Shaping a minibinder for a Nocardioides acyl carrier protein

The surface covered by this binder spanned a helix and the neighbouring loops of an acyl carrier protein from Nocardioides. The helix offered small alanines and serines, a leucine and a glutamate, while the loops mixed aromatic rings, a methionine and acidic groups.

Target sequence: MQDRVEQIVREFVARVKPEAGEVAVETPLYADGVGLDSLEAAELSAVLEDEFGTDPFQGETMPETLSDIVSFYATA

Starting binder, 76 residues: SERRAARRLLRRVRVIYLHLAQRPSTEEEVERVAEVLYRSALGFSPETRAELERVIDEKVARALELARERARRAAQ

The two are predicted to dock like this:
Amino acid sequence: MQDRVEQIVREFVARVKPEAGEVAVETPLYADGVGLDSLEAAELSAVLEDEFGTDPFQGETMPETLSDIVSFYATA
Amino acid sequence: SERRAARRLLRRVRVIYLHLAQRPSTEEEVERVAEVLYRSALGFSPETRAELERVIDEKVARALELARERARRAAQ
Repeated sequence: MQDRVEQIVREFVARVKPEAGEVAVETPLYADGVGLDSLEAAELSAVLEDEFGTDPFQGETMPETLSDIVSFYATA
Repeated sequence: SERRAARRLLRRVRVIYLHLAQRPSTEEEVERVAEVLYRSALGFSPETRAELERVIDEKVARALELARERARRAAQ
């Protein structure tokens, strides 16, 4: 499960931000790191829901890193 | 189905709003995103579009308020 979540997110980032290279699990996803904007964050949300049936973006706060997304599915 | 697509757009609106609300944003950024959201709603039946636009209106108005407040604080 964790490896698959990481793979899906990394493949997404490679598609929308090819210049980012490999994303470490602790690297911030937004302007302070990878640079995903609001539209890209919404697309990632949809990709994750399509793949896993649940969406880590449904809560009150945004996941900040890849590890936050992995943790969401580990506790779901 | 149109109902499923509408729910997906509403989720996209929510994620976009979270990003704009929880991170620094400008009025220009909010206006650009609003244009994308309103354009996305054009593909729905008139009744569904009206419902979608009501939610989009609410979130855009709130995001603009936040961006204007941030601009006022930056000017002090």

The binder laid its first helix across this surface, with its second helix reaching the target's L39. Each round tested a substitution in the template, meaning the best design so far. Every structure and every effect on binding described here came from computation, not from an experiment.

1. As far as predicted binding went, L18F was severely detrimental. On the binder's first helix, L18 had rested against the target's M62. With phenylalanine there, the binder could not be placed reliably, so the idea that the rigid ring was too bulky remained an inference.

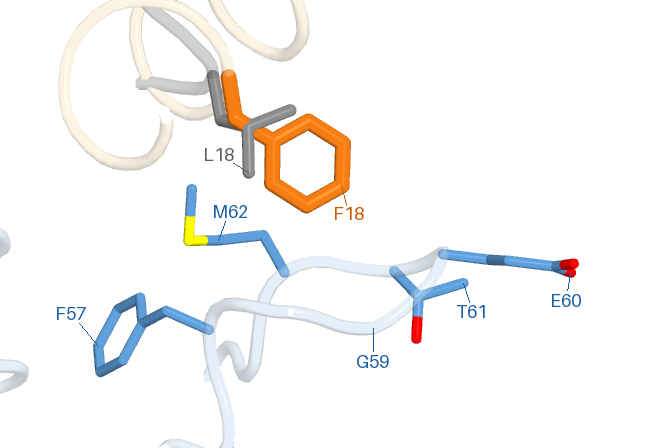
L18F beside target residues F57, E60 and M62, with the old side chain in gray, the new one in orange and the target's residues in blue. Dashes in these pictures mark polar contacts in a single prediction; only those that persist from model to model count as bonds in the text.

2. Here H19L kept predicted binding about steady, and the template stood. The first-helix histidine had touched the target's Y30, D37, S38 and M62 and hydrogen-bonded to its L36 backbone. Leucine gave up that bond and D37 but reached the target's A41. New hydrogen bonds, from binder R14 and E29 to target Q58 and S38 respectively, may have offset the losses.

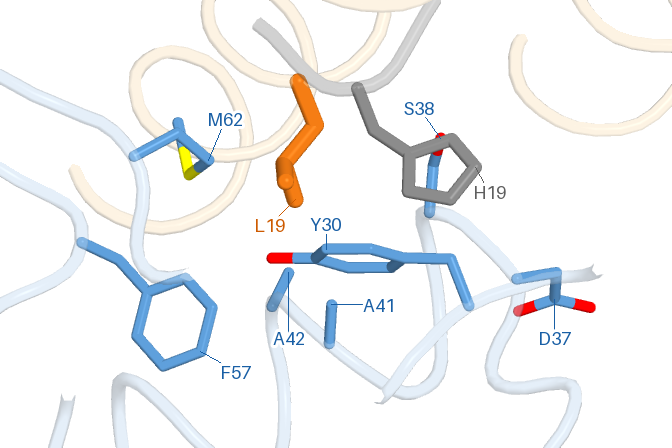
H19L with target residues Y30, D37, S38, A41 and M62.

3. The binder bearing I16V outperformed the template in the prediction and took its place. This first-helix position kept its contacts with the target's S38 and L39 but let go of A42. Valine, one carbon smaller, perhaps sat more comfortably against the target's helix.

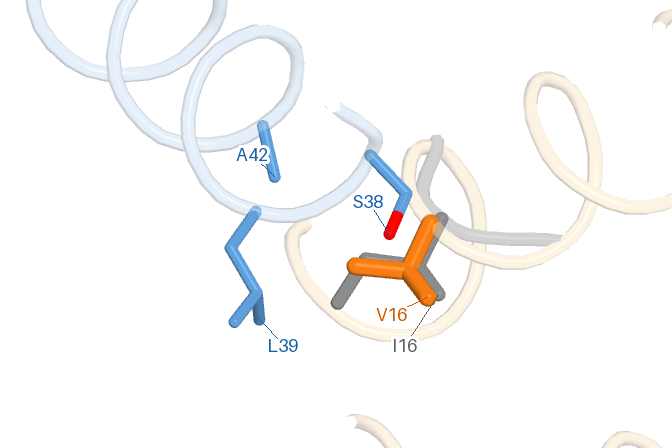
I16V with target residues S38, L39 and A42.

4. H19F seemed to help modelled binding and was carried forward. Phenylalanine met the target's Y30, D37, S38 and M62, as histidine had, but could not hydrogen-bond to the L36 backbone. A nonpolar ring beside tyrosine and methionine was apparently worth more than that bond.

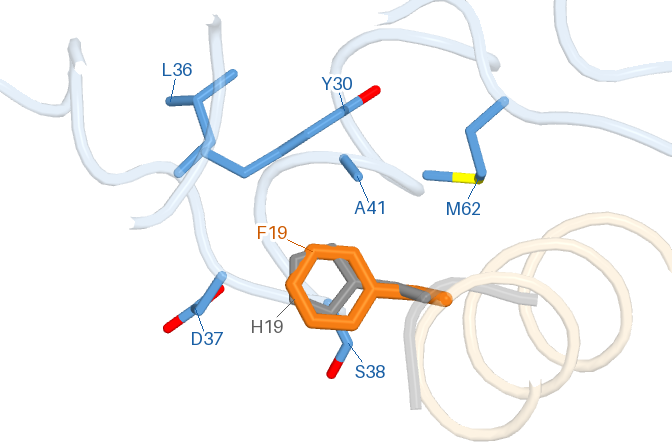
H19F with target residues Y30, L36, D37, S38 and M62.

5. For binding the target, R11Y was predicted to be detrimental. The first-helix arginine had lain against the target's E49 and formed a salt bridge with it. Tyrosine instead hydrogen-bonded to the target's D55 and Q58 backbone, which seemingly did not repay the lost charge pair.

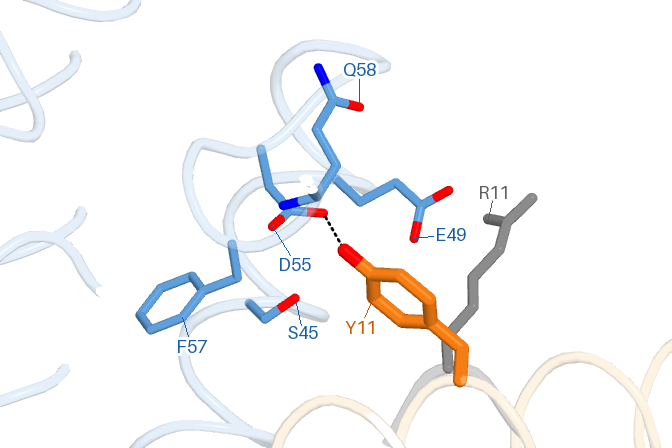
R11Y with target residues E49, D55 and Q58.

6. Here F19W lowered computed binding sharply. Tryptophan touched the same target residues as phenylalanine, namely Y30, D37, S38 and M62, so the contacts alone did not explain the drop. Its larger double ring may have fitted the site only with strain.

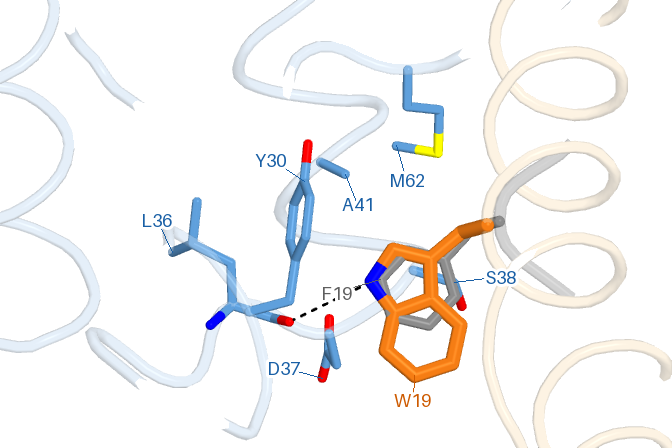
F19W with target residues Y30, D37, S38 and M62.

7. The binder bearing L18R was predicted to underperform the template. Leucine's packing against the target's E60 and M62 gave way to hydrogen bonds with the backbone of F57, G59 and E60. Meanwhile the binder's R14 lost its backbone bonds to target F57 and Q58, suggesting that the arginines competed for one loop.

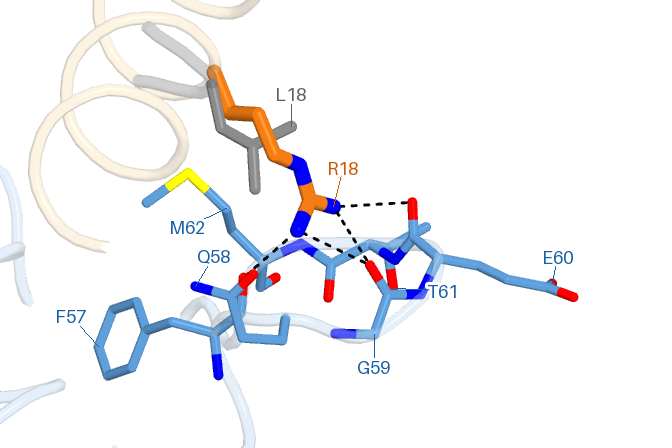
L18R with target residues F57, G59, E60 and M62.

8. F19L seemed to hurt modelled binding. Leucine still reached the target's Y30, S38 and M62 but not D37, and the binder's V15 slipped off the target's A41. A branched side chain probably covered this patch less fully than a flat ring.

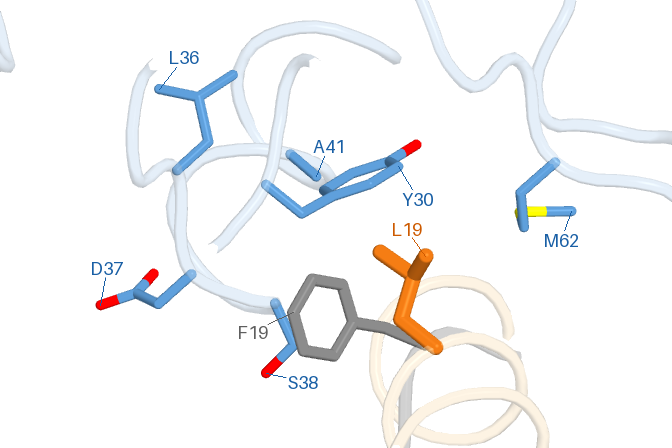
F19L with target residues Y30, D37, S38, A41 and M62.

9. As far as predicted binding went, V15W was highly detrimental. Valine, on the first helix, had nestled among the target's A41, A42, S45 and F57. Tryptophan yielded no trustworthy arrangement of the complex, plausibly because the helices approached too closely here to admit it.

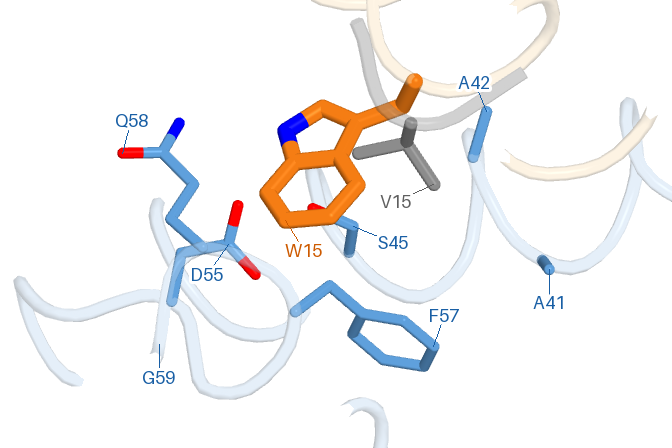
V15W with target residues A41, A42, S45 and F57.

10. Here R14E lowered expected binding. In the template, this first-helix arginine lay along the target's Q58 and hydrogen-bonded to the backbone of F57, Q58 and G59. Glutamate made no lasting contact, probably because it was shorter and could not donate hydrogen bonds to backbone carbonyls.

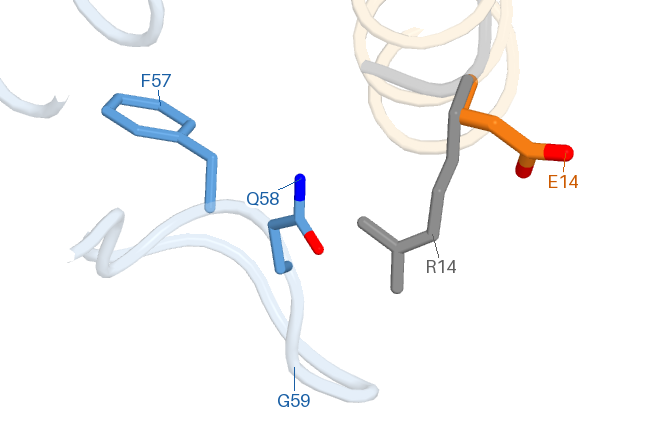
R14E with target residues F57, Q58 and G59.

11. The binder bearing Q22E fell short of the template in the prediction. Glutamine, at the end of the first helix, had hydrogen-bonded to the target's E60 backbone. Glutamate lost that bond and brought a negative charge near the target's E64, which likely repelled it.

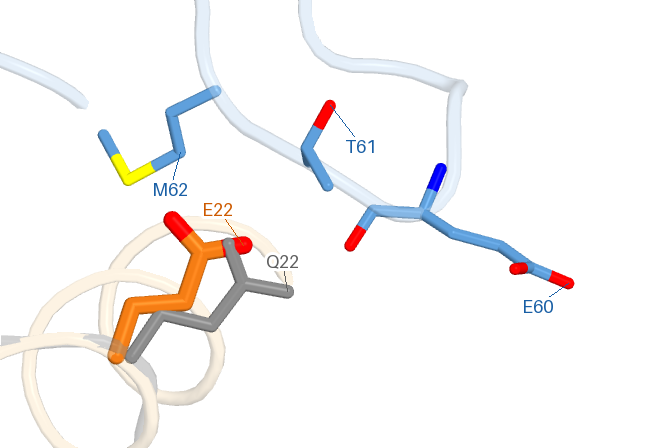
Q22E with target residues E60, T61 and M62.

12. L18F, now tried in the I16V+H19F template, seemed to hurt modelled binding badly. Where leucine had packed against the target's E60 and M62, the ring only grazed F57, G59 and M62. The binder's R14 also lost its hold on target Q58 and G59, as though the ring had disturbed its neighbour.

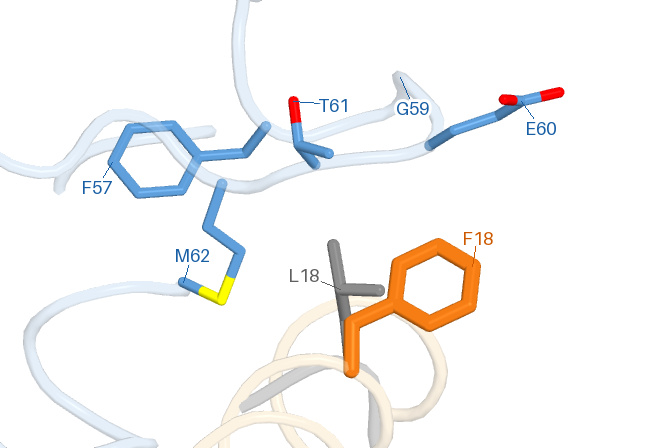
L18F with target residues F57, G59, E60 and M62.

13. For binding the target, V15A was predicted to be severely detrimental. Valine had contacted the target's A41, A42, S45 and F57, whereas the alanine variant could not be positioned with confidence. Taken with the tryptophan result, this suggested a site that needed filling but had little room to spare.

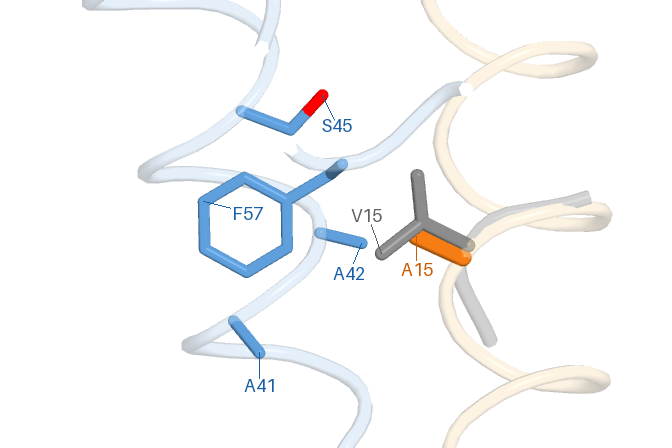
V15A with target residues A41, A42, S45 and F57.

14. Here V33A raised predicted binding and entered the template. On the second helix, valine had leaned on the target's L39, while alanine only brushed S38 and L39. The binder's Q22 gained a hydrogen bond to the target's M62 backbone, so removing bulk may have let the first helix settle better.

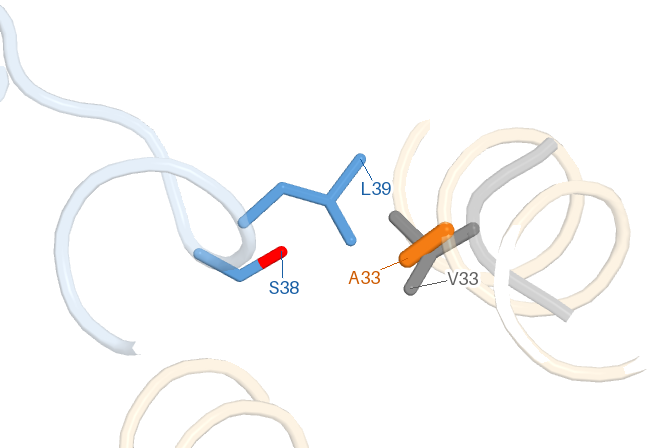
V33A with target residues S38 and L39.

15. The binder bearing I56R fell far below the template in the prediction. Neither residue at this third-helix position kept in contact with the target. Elsewhere, binder R8 gained a salt bridge to target D50, while binder R14 lost contacts with target F57 and Q58. The harm was presumably indirect, perhaps from a charge upsetting the binder's own packing.

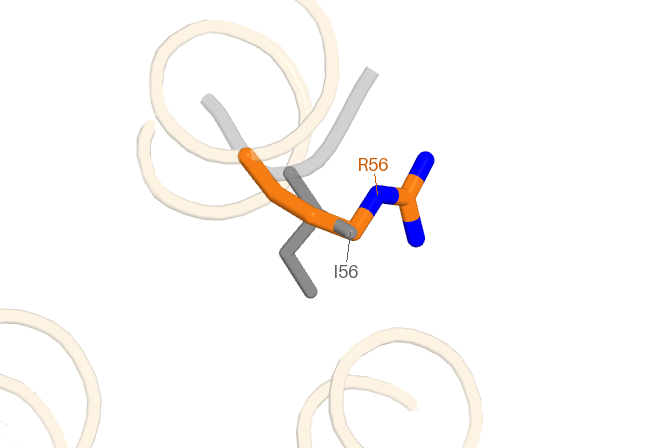
I56R, with no target residue close enough to be drawn.

16. Q22R seemed to hurt computed binding. Glutamine had hydrogen-bonded to the target's backbone at E60 and M62. Arginine kept the E60 bond but merely rested against M62. Since either charge had now fared worse, the neutral amide appeared the better match for this stretch of backbone.

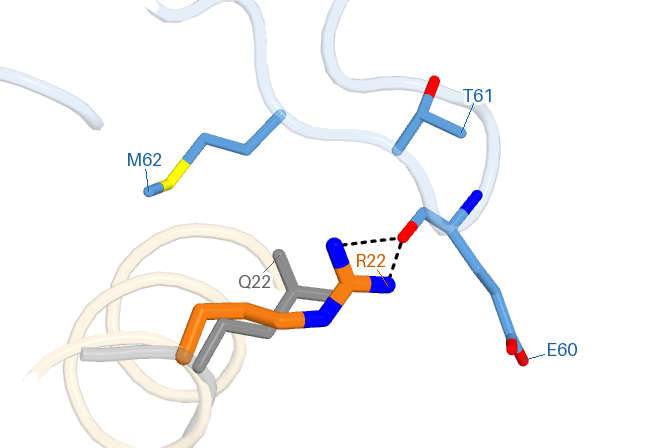
Q22R with target residues E60, T61 and M62.

17. As far as predicted binding went, R23Q was beneficial, and it was kept. In the loop after the first helix, arginine had touched the target's Y30 and formed salt bridges with its D32 and E64. Glutamine retained only Y30, while binder F19 gained contact with target L36. Exposed salt bridges often contribute little, and better seating of the ring may have outweighed them.

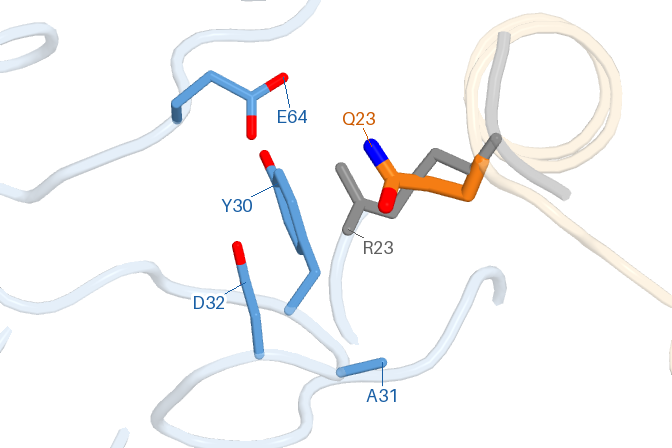
R23Q with target residues Y30, D32 and E64.

18. Here F19L, tested in the updated template, lowered predicted binding steeply. Leucine kept the target's Y30, D37, S38 and M62 but lost L36. Binder L18 also parted from target E60, and binder Q22 lost its bond to the target's M62 backbone, suggesting that the ring had helped position its neighbours.

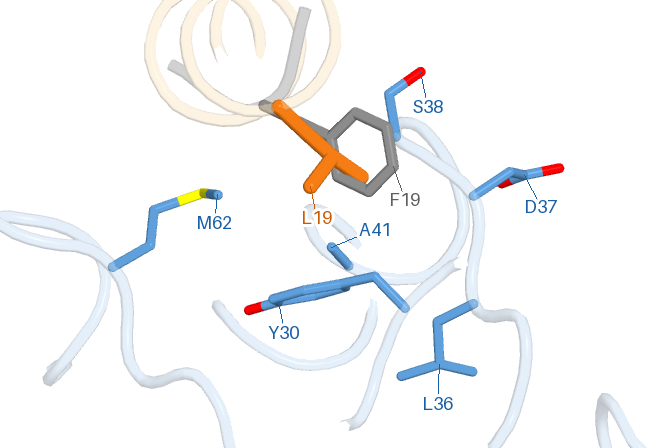
F19L with target residues Y30, L36, D37, S38 and M62.

The best design overall carried I16V+H19F+R23Q+V33A. It was predicted to bind far better than the starting design, and its interface was modelled with confidence.

Final binder: SERRAARRLLRRVRVVYLFLAQQPSTEEEVERAAEVLYRSALGFSPETRAELERVIDEKVARALELARERARRAAQ

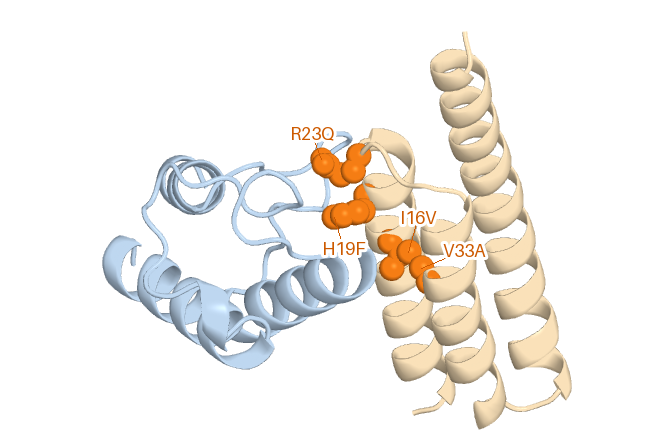
The whole final complex, with the target in pale blue, the binder in pale orange and the side chains of I16V+H19F+R23Q+V33A as orange spheres.

So what did this target want? The predictions favored a first helix with a closely fitted nonpolar centre. That meant valine at binder position 15 against the target's A42, S45 and F57, leucine at 18 against its E60 and M62, and phenylalanine at 19 among its Y30, L36, D37, S38 and M62. Near the target's S38 and L39, they preferred smaller binder side chains, valine at 16 and alanine at 33. The binder's L20 and V36 also touched that patch but were never varied.

Around this centre, the predictions favored specific polar partners: binder R11 for the target's E49, and binder R14 and Q22 for the target's loop backbone from F57 to M62. At binder position 23, glutamine did better than arginine despite the acidic residues nearby.

The changes to avoid in the binder were a much larger or smaller residue at 15, phenylalanine at 18, tryptophan or leucine in place of F19, tyrosine at 11, and glutamate at 14 or 22. Nor did added arginine help at 18, 22 or 56. Even on this acidic target, the predictions favored side chains that fitted their sites over extra positive charge.